User: The target is an HTH hxlR-type domain-containing protein from Actinomycetes.

Target sequence: MHTVPDLRAHGGADAFLRNCASRAVLDLLTNKWVCLVVGALRPGTMRFGELRRRLDGVTQKMLTQTLRDLERAGLVHRAVYPSVPPRVEYSLTPLGQNVAGLMDAIRVWSEEHIDDIRTAQEAYDTKAGEELQPV

Starting antibody Fv, numbered sequentially along each chain: VH: EVKLDETGGGLVQPGRPMKLSCVASGFDISDKYMNWVRQSPEKGLEWVAQIAPEYYFYETYYSDSVKGRFTISRDDSKSSVYLQMNNLRVEDMGIYYCTGLYRHTLYWGQGTSVTVSS VL: DVVMTQTPLSLPVSLGDQASISCRSSQSLENFLGLILVRWYLQKPGQSPKVLIYKASNRASGVPDRFSGSGSGTDFTLKISRVEAEDLGVYFCSQYLTYQYTFGGGTKLEIK

A model of the two together, with the target as the first chain:
């Protein structure tokens, strides 16, 4: 039996979740722009402008911050080539490729089963409508 | 009945553009990933491009052989997928198929022929 | 890119024979969920390809049970237990581990 935690010190379940290392990783990996940038870099190296054109709706500020977060996490490698103007390229690290593989698996599962999900939703909605009818 | 119908192929000179269209019927493409795949006698089947559904922001993907020259797009209200092909080369010649996955079956259209010749 | 190497290139058979077609990938085709992402197709003369097998061993709807797929890791096999005239055409394997699909070079099944 573990000791009862001091609820004042931890704020209950919410404090526990704030201290969980896996939550910090999940927060990064569920970010929309993180997912889209990792997906875009899966095939190979891209420049900032190519990424921005690929990712409709991303601002320069948001893409810059996303790439910095990914570089800081060790998922993206940033290469700077001295030219006029300087050329900056981004690629996935080995850890980044591993994460991309996980994301690809989720995407394939979703593509394969979206119709199974739609069928179940339709069945539920039909049954719910029948149960609500007065008779 | 599920169908994919490609149109827009034909004879084109090297360096010229061409636009292919694919119309789907018998299923809703709005939540589907859609692809173009081409076939030539010398190279066999080659994946060309993919476009994600709306909820994944229509993200696009291209093979290295067509990057920068081809653009895939879609109009879900017309149940249609397009392939804009710019700066066509002889090696782009072949039959182009539109594909989509529905209920565990990958459907292919009948294909549209693209001939690149001077 | 994931390379798919398919053998043989041509497979002459008599009706009623067993046929076996091999496909080898340059890397494992198993994803994080343990799914083996290989499809097999038949293209009959004058037609577009049609899927026979998905996830390495699952028969698509309407495909006769004389067709079977097997394999793991990098080695995959399509077997036809009793070849019929309607089975003639070119067979392709493909991988769909990612959106960057790649295809084998094809195997022509023909009657001698």
């Amino acid at each position: 039996m573990h000791t009862v935690p001091d609820l004042r010190a931890h704020g209950g379940a919410d404090a526990f979740l704030r201290n969980c290392a896996s939550r910090a990783v999940l927060d990064l990996l569920t970010n929309k722009w993180v997912c889209l940038v990792v997906g875009a870099l899966r095939p190979g190296t891209m420049r900032f402008g190519e990424l921005r054109r690929r990712l409709d709706g991303v601002t320069q500020k948001m893409l810059t911050q996303t790439l910095r977060d990914l570089e800081r996490a060790g998922l993206v490698h940033r290469a700077v080539y001295p030219s006029v103007p300087p050329r900056v390229e981004y690629s996935l690290t080995p850890l980044g490729q591993n994460v991309a593989g996980l994301m690809d698996a989720i995407r394939v599962w979703s593509e394969e089963h979206i119709d199974d999900i739609r069928t179940a939703q339709e069945a539920y909605d039909t049954k719910a409508g029948e149960e609500l009818q007065p008779v | 009945e599920v169908k994919l119908d490609e149109t827009g192929g034909g004879l084109v000179q090297p360096g010229r553009p061409m636009k292919l269209s694919c119309v789907a019927s018998g299923f809703d493409i709005s939540d589907k990933y859609m692809n173009w795949v081409r076939q030539s006698p010398e190279k066999g089947l080659e994946w060309v491009a993919q476009i994600a559904p709306e909820y994944y922001f229509y993200e696009t993907y291209y093979s290295d052989s067509v990057k920068g020259r081809f653009t895939i797009s879609r109009d879900d209200s017309k149940s249609s997928v397009y392939l804009q092909m710019n700066n066509l080369r002889v090696e782009d010649m072949g039959i182009y198929y539109c594909t989509g996955l529905y209920r565990h079956t990958l459907y292919w259209g009948q294909g549209t022929s693209v001939t690149v010749s001077s | 890119d994931v390379v798919m190497t398919q053998t043989p290139l041509s497979l002459p058979v008599s009706l009623g024979d067993q046929a076996s077609i091999s496909c080898r990938s340059s890397q494992s085709l198993e994803n994080f969920l343990g799914l083996i992402l290989v499809r097999w197709y038949l293209q009959k003369p004058g037609q577009s390809p049609k899927v026979l097998i998905y996830k390495a061993s699952n028969r698509a709807s309407g495909v006769p049970d004389r067709f079977s797929g097997s394999g793991s890791g990098t080695d995959f096999t399509l077997k036809i237990s009793r070849v019929e005239a309607e089975d003639l055409g070119v067979y392709f394997c493909s991988q769909y581990l990612t959106y960057q699909y790649t295809f084998g070079g094809g195997t022509k099944l023909e009657i001698k």

All structures and binding effects here are computed predictions, not measurements.

What happens with light-chain Phe32 to Trp, Tyr54 to Arg and Lys55 to His?

Advisor: This mutant is predicted to be tolerated. In CDR-L1, Trp32 keeps the old ring's contacts with target Asn98, Gly101 and Leu102, and hydrogen-bonds to the Asn98 backbone. Framework Arg54 forms a salt bridge with target Glu112, which His55 touches as lysine did. The new bonds bring no clear gain, so the starting design remains the template.

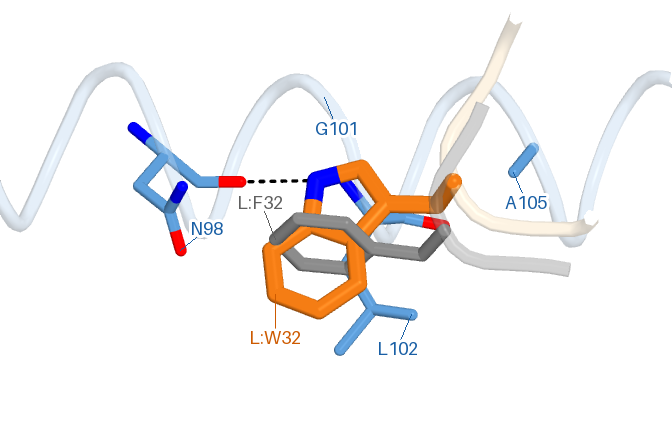
Light-chain Phe32 to Trp beside target Asn98, Gly101 and Leu102, with the old side chain gray, the new orange and the target blue. Dashes in these pictures mark polar contacts in a single prediction; the text goes by what most predictions agree on, which may be fewer bonds.

User: What about heavy-chain Lys32 to Arg and Arg103 to Phe, with light-chain Asn31 to Arg?

Advisor: These are expected to hurt. Heavy-chain Arg32 preserves the salt bridge to target Asp115 but approaches target Arg118, while Phe103 retains the backbone hydrogen bond to Asp115. Light-chain Arg31 leaves target Ala105 and sits near target Arg42. Repulsion between positive charges may contribute.

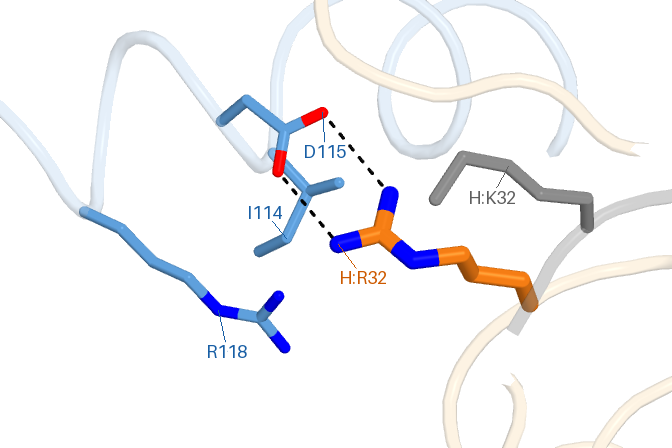
Heavy-chain Lys32 to Arg near target Ile114, Asp115 and Arg118.

User: And heavy-chain Lys32 to His and Glu59 to Tyr, plus light-chain Asn31 to Met?

Advisor: Little change is predicted. His32 replaces the salt bridge to target Asp115 with a hydrogen bond. In CDR-H2, Tyr59 lies against target Leu36, Gly39, Arg54 and Leu55 and bonds to the Ala40 backbone, where glutamate made scant contact. Met31 still meets target Ala105, but light-chain Leu33 loses target Trp109. Gains and losses may cancel, and the template stays.

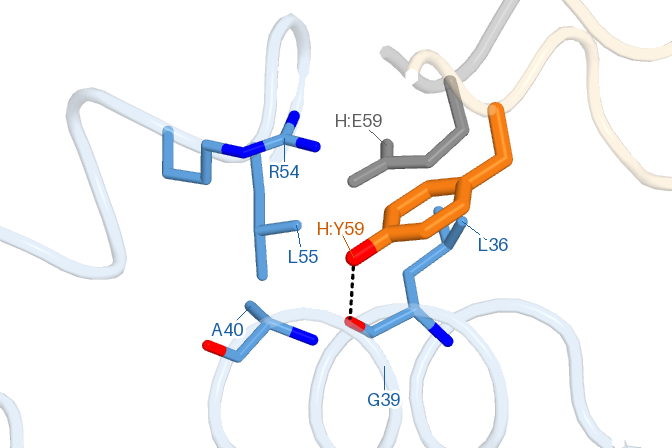
Heavy-chain Glu59 to Tyr among target Leu36, Gly39, Ala40, Arg54 and Leu55.

User: How does heavy-chain Leu101 to Arg fare with light-chain Asn31 to Val?

Advisor: The pair is predicted to be severely damaging. Leu101 in CDR-H3 rests against target Glu111, and Asn31 against target Ala105. The mutant cannot be placed reliably, so its contacts offer no explanation.

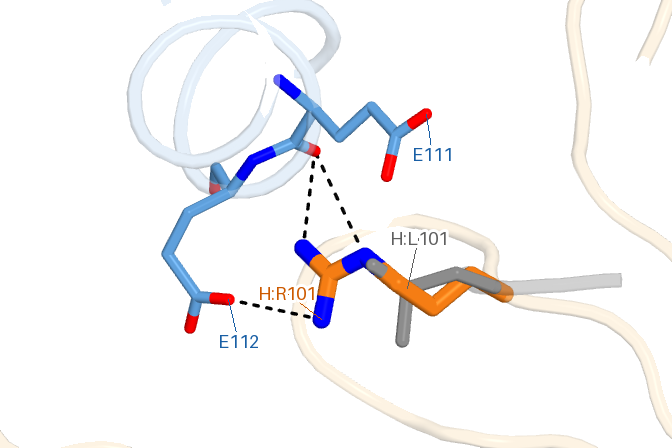
Heavy-chain Leu101 to Arg near target Glu111 and Glu112.

User: What about heavy-chain Lys32 to Asp and Tyr102 to Thr?

Advisor: Expect these to hurt badly. No dependable pose emerges, but both original residues engage target Asp115. Aspartate would put a like charge in place of a salt bridge, and threonine offers much less surface than tyrosine.

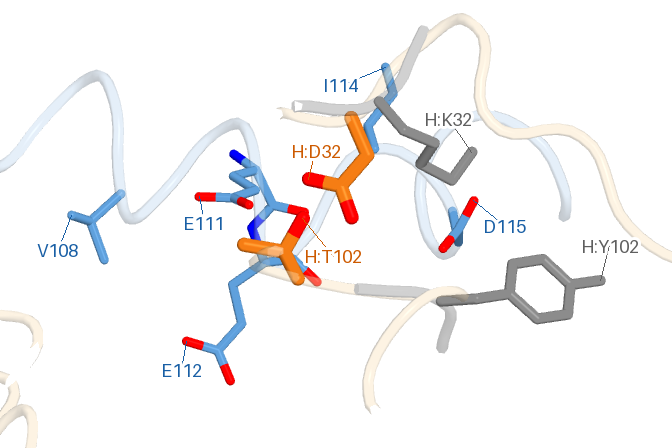
Heavy-chain Tyr102 to Thr and Lys32 to Asp, overlaid on the template's pose near target Glu111, Glu112 and Asp115.

User: And heavy-chain Phe57 to Leu, with light-chain Phe32 to Gly and Tyr99 to Met?

Advisor: This combination is predicted to be damaging. Leu57 still touches target Lys32, and Met99 in CDR-L3 settles against target Arg107, Val108 and Glu111, where tyrosine had little contact. Gly32, however, gives up the ring covering target Asn98, Gly101 and Leu102, a plausible cause.

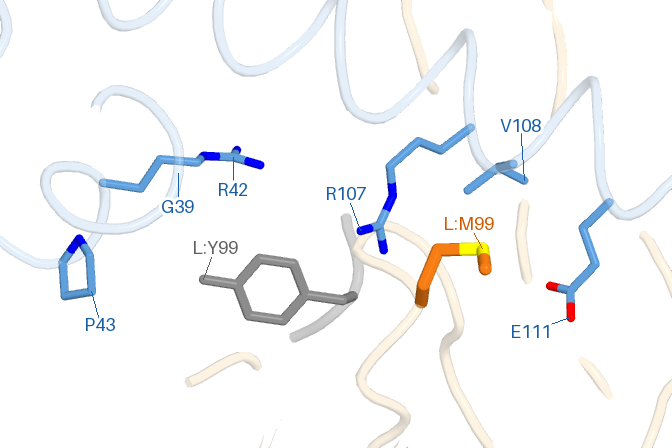
Light-chain Tyr99 to Met near target Arg107, Val108 and Glu111.

User: What do heavy-chain Tyr56 to Phe and light-chain Leu33 to Ile do?

Advisor: They are predicted to be tolerated, leaving the template unchanged. Phe56 in CDR-H2 meets target Ile106 and Arg107, where tyrosine had no stable contact. Ile33 loosens leucine's hold on target Trp109, perhaps offsetting that gain.

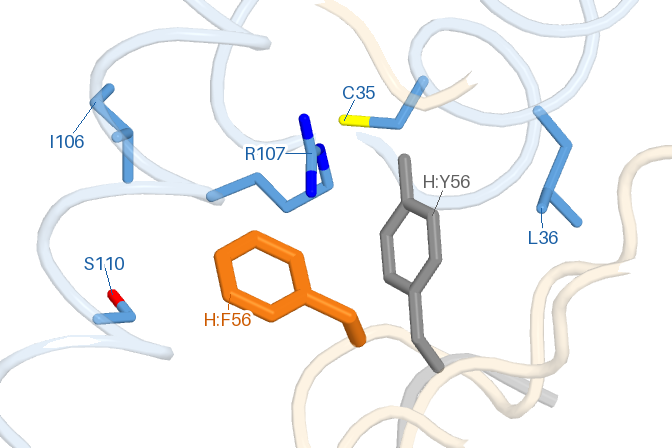
Heavy-chain Tyr56 to Phe beside target Ile106 and Arg107.

User: How about light-chain Leu37 to Phe and Tyr96 to Asp?

Advisor: These are expected to hurt greatly, and the mutant has no reliable pose. Leu37 in CDR-L1 sits against target Val108, while Tyr96 in CDR-L3 grazes target Val108 and Glu112. Phenylalanine might crowd this spot, and aspartate might repel the glutamate.

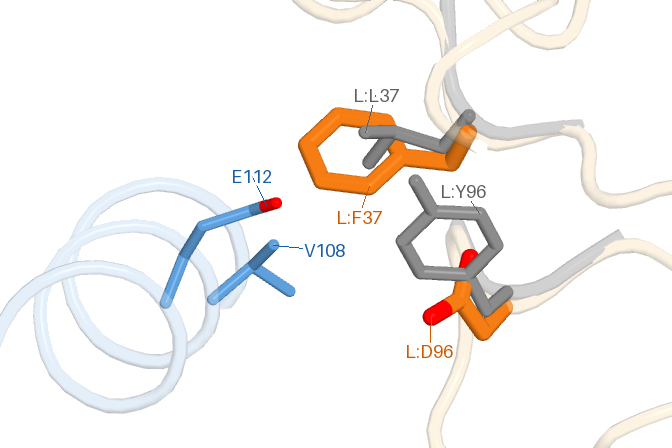
Light-chain Leu37 to Phe and Tyr96 to Asp, overlaid on the template's pose near target Val108 and Glu112.

User: And heavy-chain Glu59 to Arg with light-chain Tyr96 to Arg?

Advisor: This mutant is predicted to be advantageous and becomes the template. Arg96 replaces tyrosine's glancing contacts with a salt bridge to target Glu111, and Arg59 reaches target Leu36 and Gly39. Heavy-chain His104 also picks up target Asp116. A positive charge plausibly suits the acidic stretch around Glu111, though neither mutation is isolated.

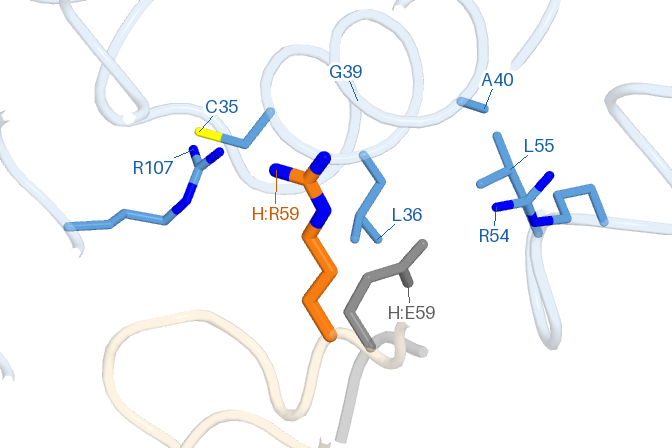
Heavy-chain Glu59 to Arg near target Leu36, Gly39 and Arg107.

User: What about heavy-chain Tyr55 to Phe and Tyr56 to Ala?

Advisor: The predicted effect is neutral, so the template stands. Position 55 loses faint contacts with target Ser110 and Glu111. Position 56, which in this template leans on target Arg107, now only brushes target Leu36. Neither CDR-H2 tyrosine appears essential.

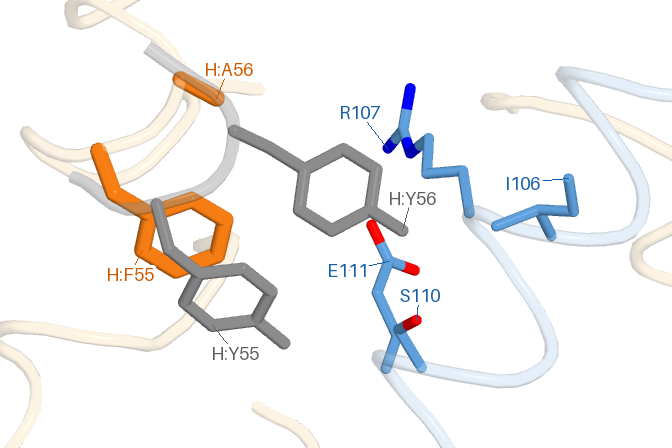
Heavy-chain Tyr56 to Ala and Tyr55 to Phe near target Arg107, Ser110 and Glu111.

User: And light-chain Leu33 to Ala with Leu97 to Ile?

Advisor: Together they are predicted to be tolerated, and neither is carried forward. Ala33 loses most of leucine's contact with target Ala105, Ile106 and Trp109, while position 97 still skims target Val108. The contacts do not explain why this costs so little.

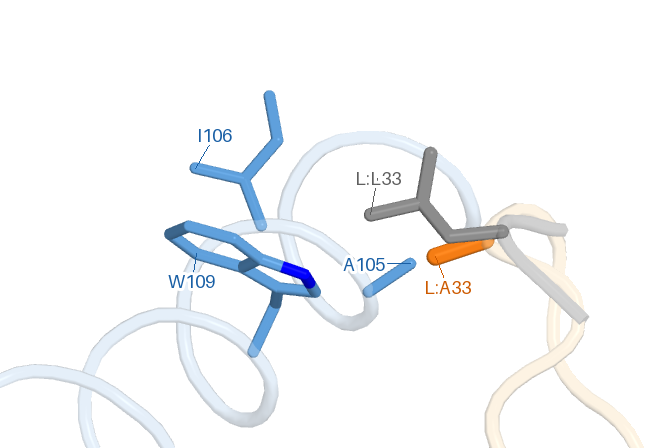
Light-chain Leu33 to Ala beside target Ala105, Ile106 and Trp109.

User: What follows from heavy-chain Leu101 to Arg and Tyr102 to Asn, plus light-chain Arg96 to Phe?

Advisor: The set is predicted to be highly damaging. Arg101 trades leucine's close fit against target Glu111 and Glu112 for a salt bridge to Glu112. Asn102 largely releases target Asp115, Phe96 cannot pair with target Glu111, and heavy-chain His104 loses contacts with target Glu112 and Asp116. One new salt bridge apparently cannot make up for all this.

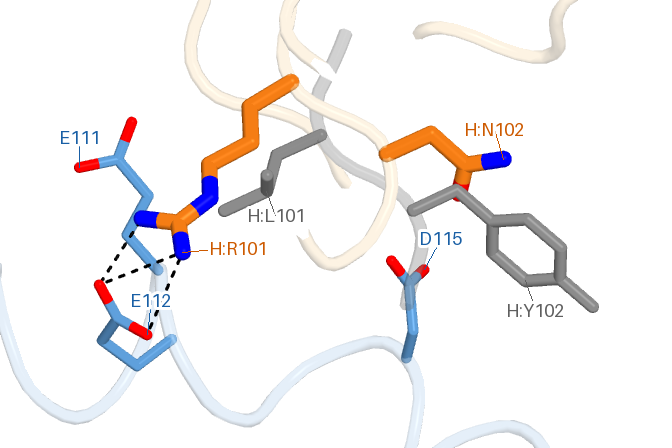
Heavy-chain Leu101 to Arg and Tyr102 to Asn near target Glu111, Glu112 and Asp115.

User: How about heavy-chain Arg59 to Glu, with light-chain Tyr99 to Thr and Gln100 to Leu?

Advisor: These are expected to help, and the mutant becomes the template. The restored Glu59 keeps target Leu36 and now forms a salt bridge with target Arg107. Thr99 nestles against target Arg107 and Val108, where tyrosine had no lasting contact. Position 100 stays clear of the target with either residue. Better engagement of Arg107 may explain the gain, and Arg59 is evidently dispensable here.

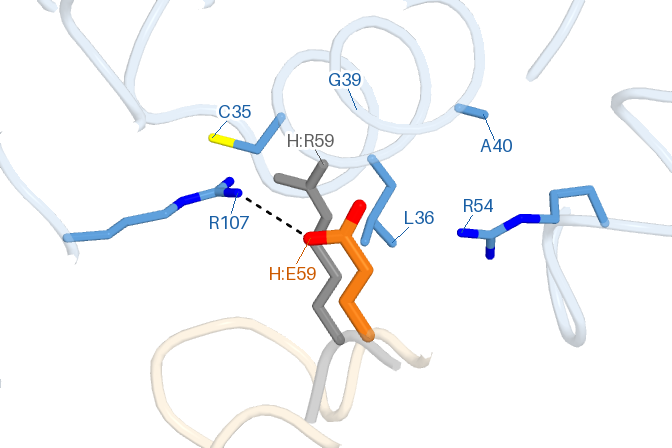
Heavy-chain Arg59 to Glu near target Leu36, Gly39 and Arg107.

User: And heavy-chain Tyr33 to Glu and Tyr102 to Ser, with light-chain Leu97 to Glu?

Advisor: A strongly damaging effect is predicted. In CDR-H1, Glu33 loses tyrosine's backbone hydrogen bond to target Glu111 and confronts it with a like charge. Ser102 scarcely reaches target Asp115, and Glu97 drops a faint contact with target Val108. Repulsion and lost aromatic surface probably both matter.

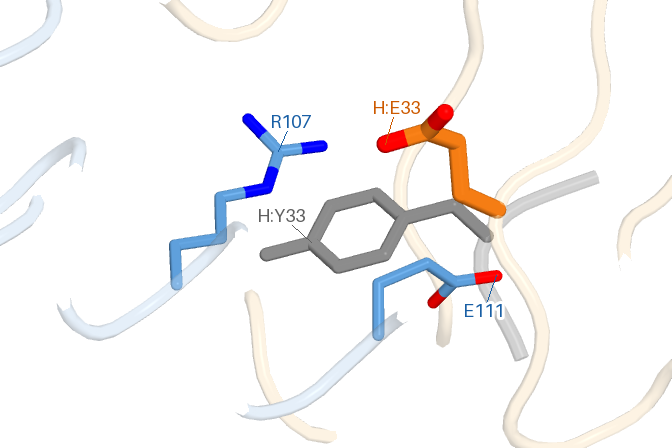
Heavy-chain Tyr33 to Glu near target Arg107 and Glu111.

User: What about heavy-chain Asp28 to Met and Glu59 to Gln, with light-chain Arg96 to Asp?

Advisor: They are expected to hurt considerably. Position 28 remains marginal beside target Arg118, but neutral Gln59 gives up the salt bridge to target Arg107. Asp96 replaces the salt bridge to target Glu111 with a negative charge near both Glu111 and Glu112, a likely source of repulsion.

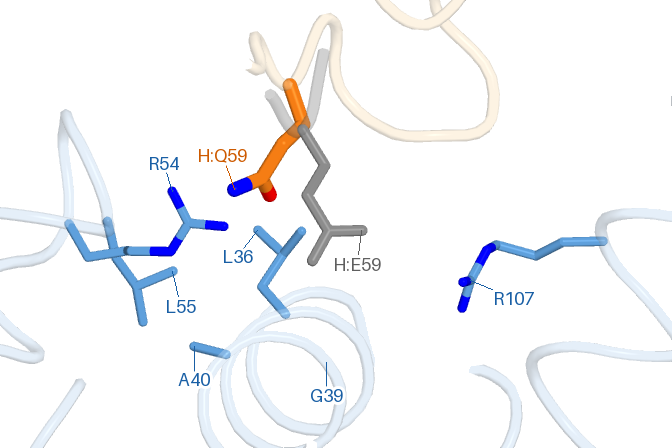
Heavy-chain Glu59 to Gln near target Leu36, Arg54 and Arg107.

User: Which design comes out best, and what does this target want?

Advisor: The best carries light-chain Tyr96 to Arg, Tyr99 to Thr and Gln100 to Leu, with the original heavy chain. Its predicted binding is far better than the starting design's, with moderate confidence in the interface.

Final sequence: VH: EVKLDETGGGLVQPGRPMKLSCVASGFDISDKYMNWVRQSPEKGLEWVAQIAPEYYFYETYYSDSVKGRFTISRDDSKSSVYLQMNNLRVEDMGIYYCTGLYRHTLYWGQGTSVTVSS VL: DVVMTQTPLSLPVSLGDQASISCRSSQSLENFLGLILVRWYLQKPGQSPKVLIYKASNRASGVPDRFSGSGSGTDFTLKISRVEAEDLGVYFCSQRLTTLYTFGGGTKLEIK

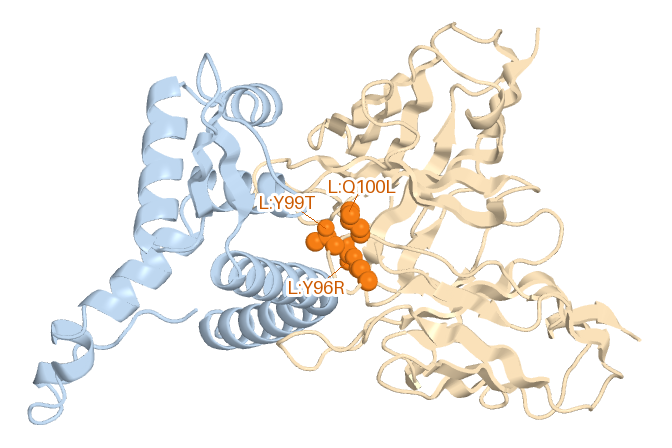
The whole final complex, with the target pale blue, the binder pale orange and side chains that differ from the start as orange spheres.

The predictions favor complementary charges along the target's helical stretch from Arg107 to Arg118: light-chain Arg96 for Glu111, light-chain Arg39 for Glu112, heavy-chain Lys32 for Asp115, and heavy-chain Glu59 and Asp31 for Arg107 and Arg118 respectively.

They also favor keeping heavy-chain Tyr33, Leu101 and Tyr102 fitted against the acidic residues, with His104 hydrogen-bonding alongside. On the light chain, an aromatic residue at 32 suits target Gly101 and Leu102, while Leu37 and a compact Thr99 suit target Val108. Heavy-chain 55 and 56 and light-chain 33 look more forgiving.

Avoid acidic residues at light-chain 96 or heavy-chain 32 and 33, arginine at heavy-chain 101, and smaller side chains at heavy-chain 102. Each appears only in mutants predicted to be much worse, though always alongside other mutations, so individual blame remains an inference.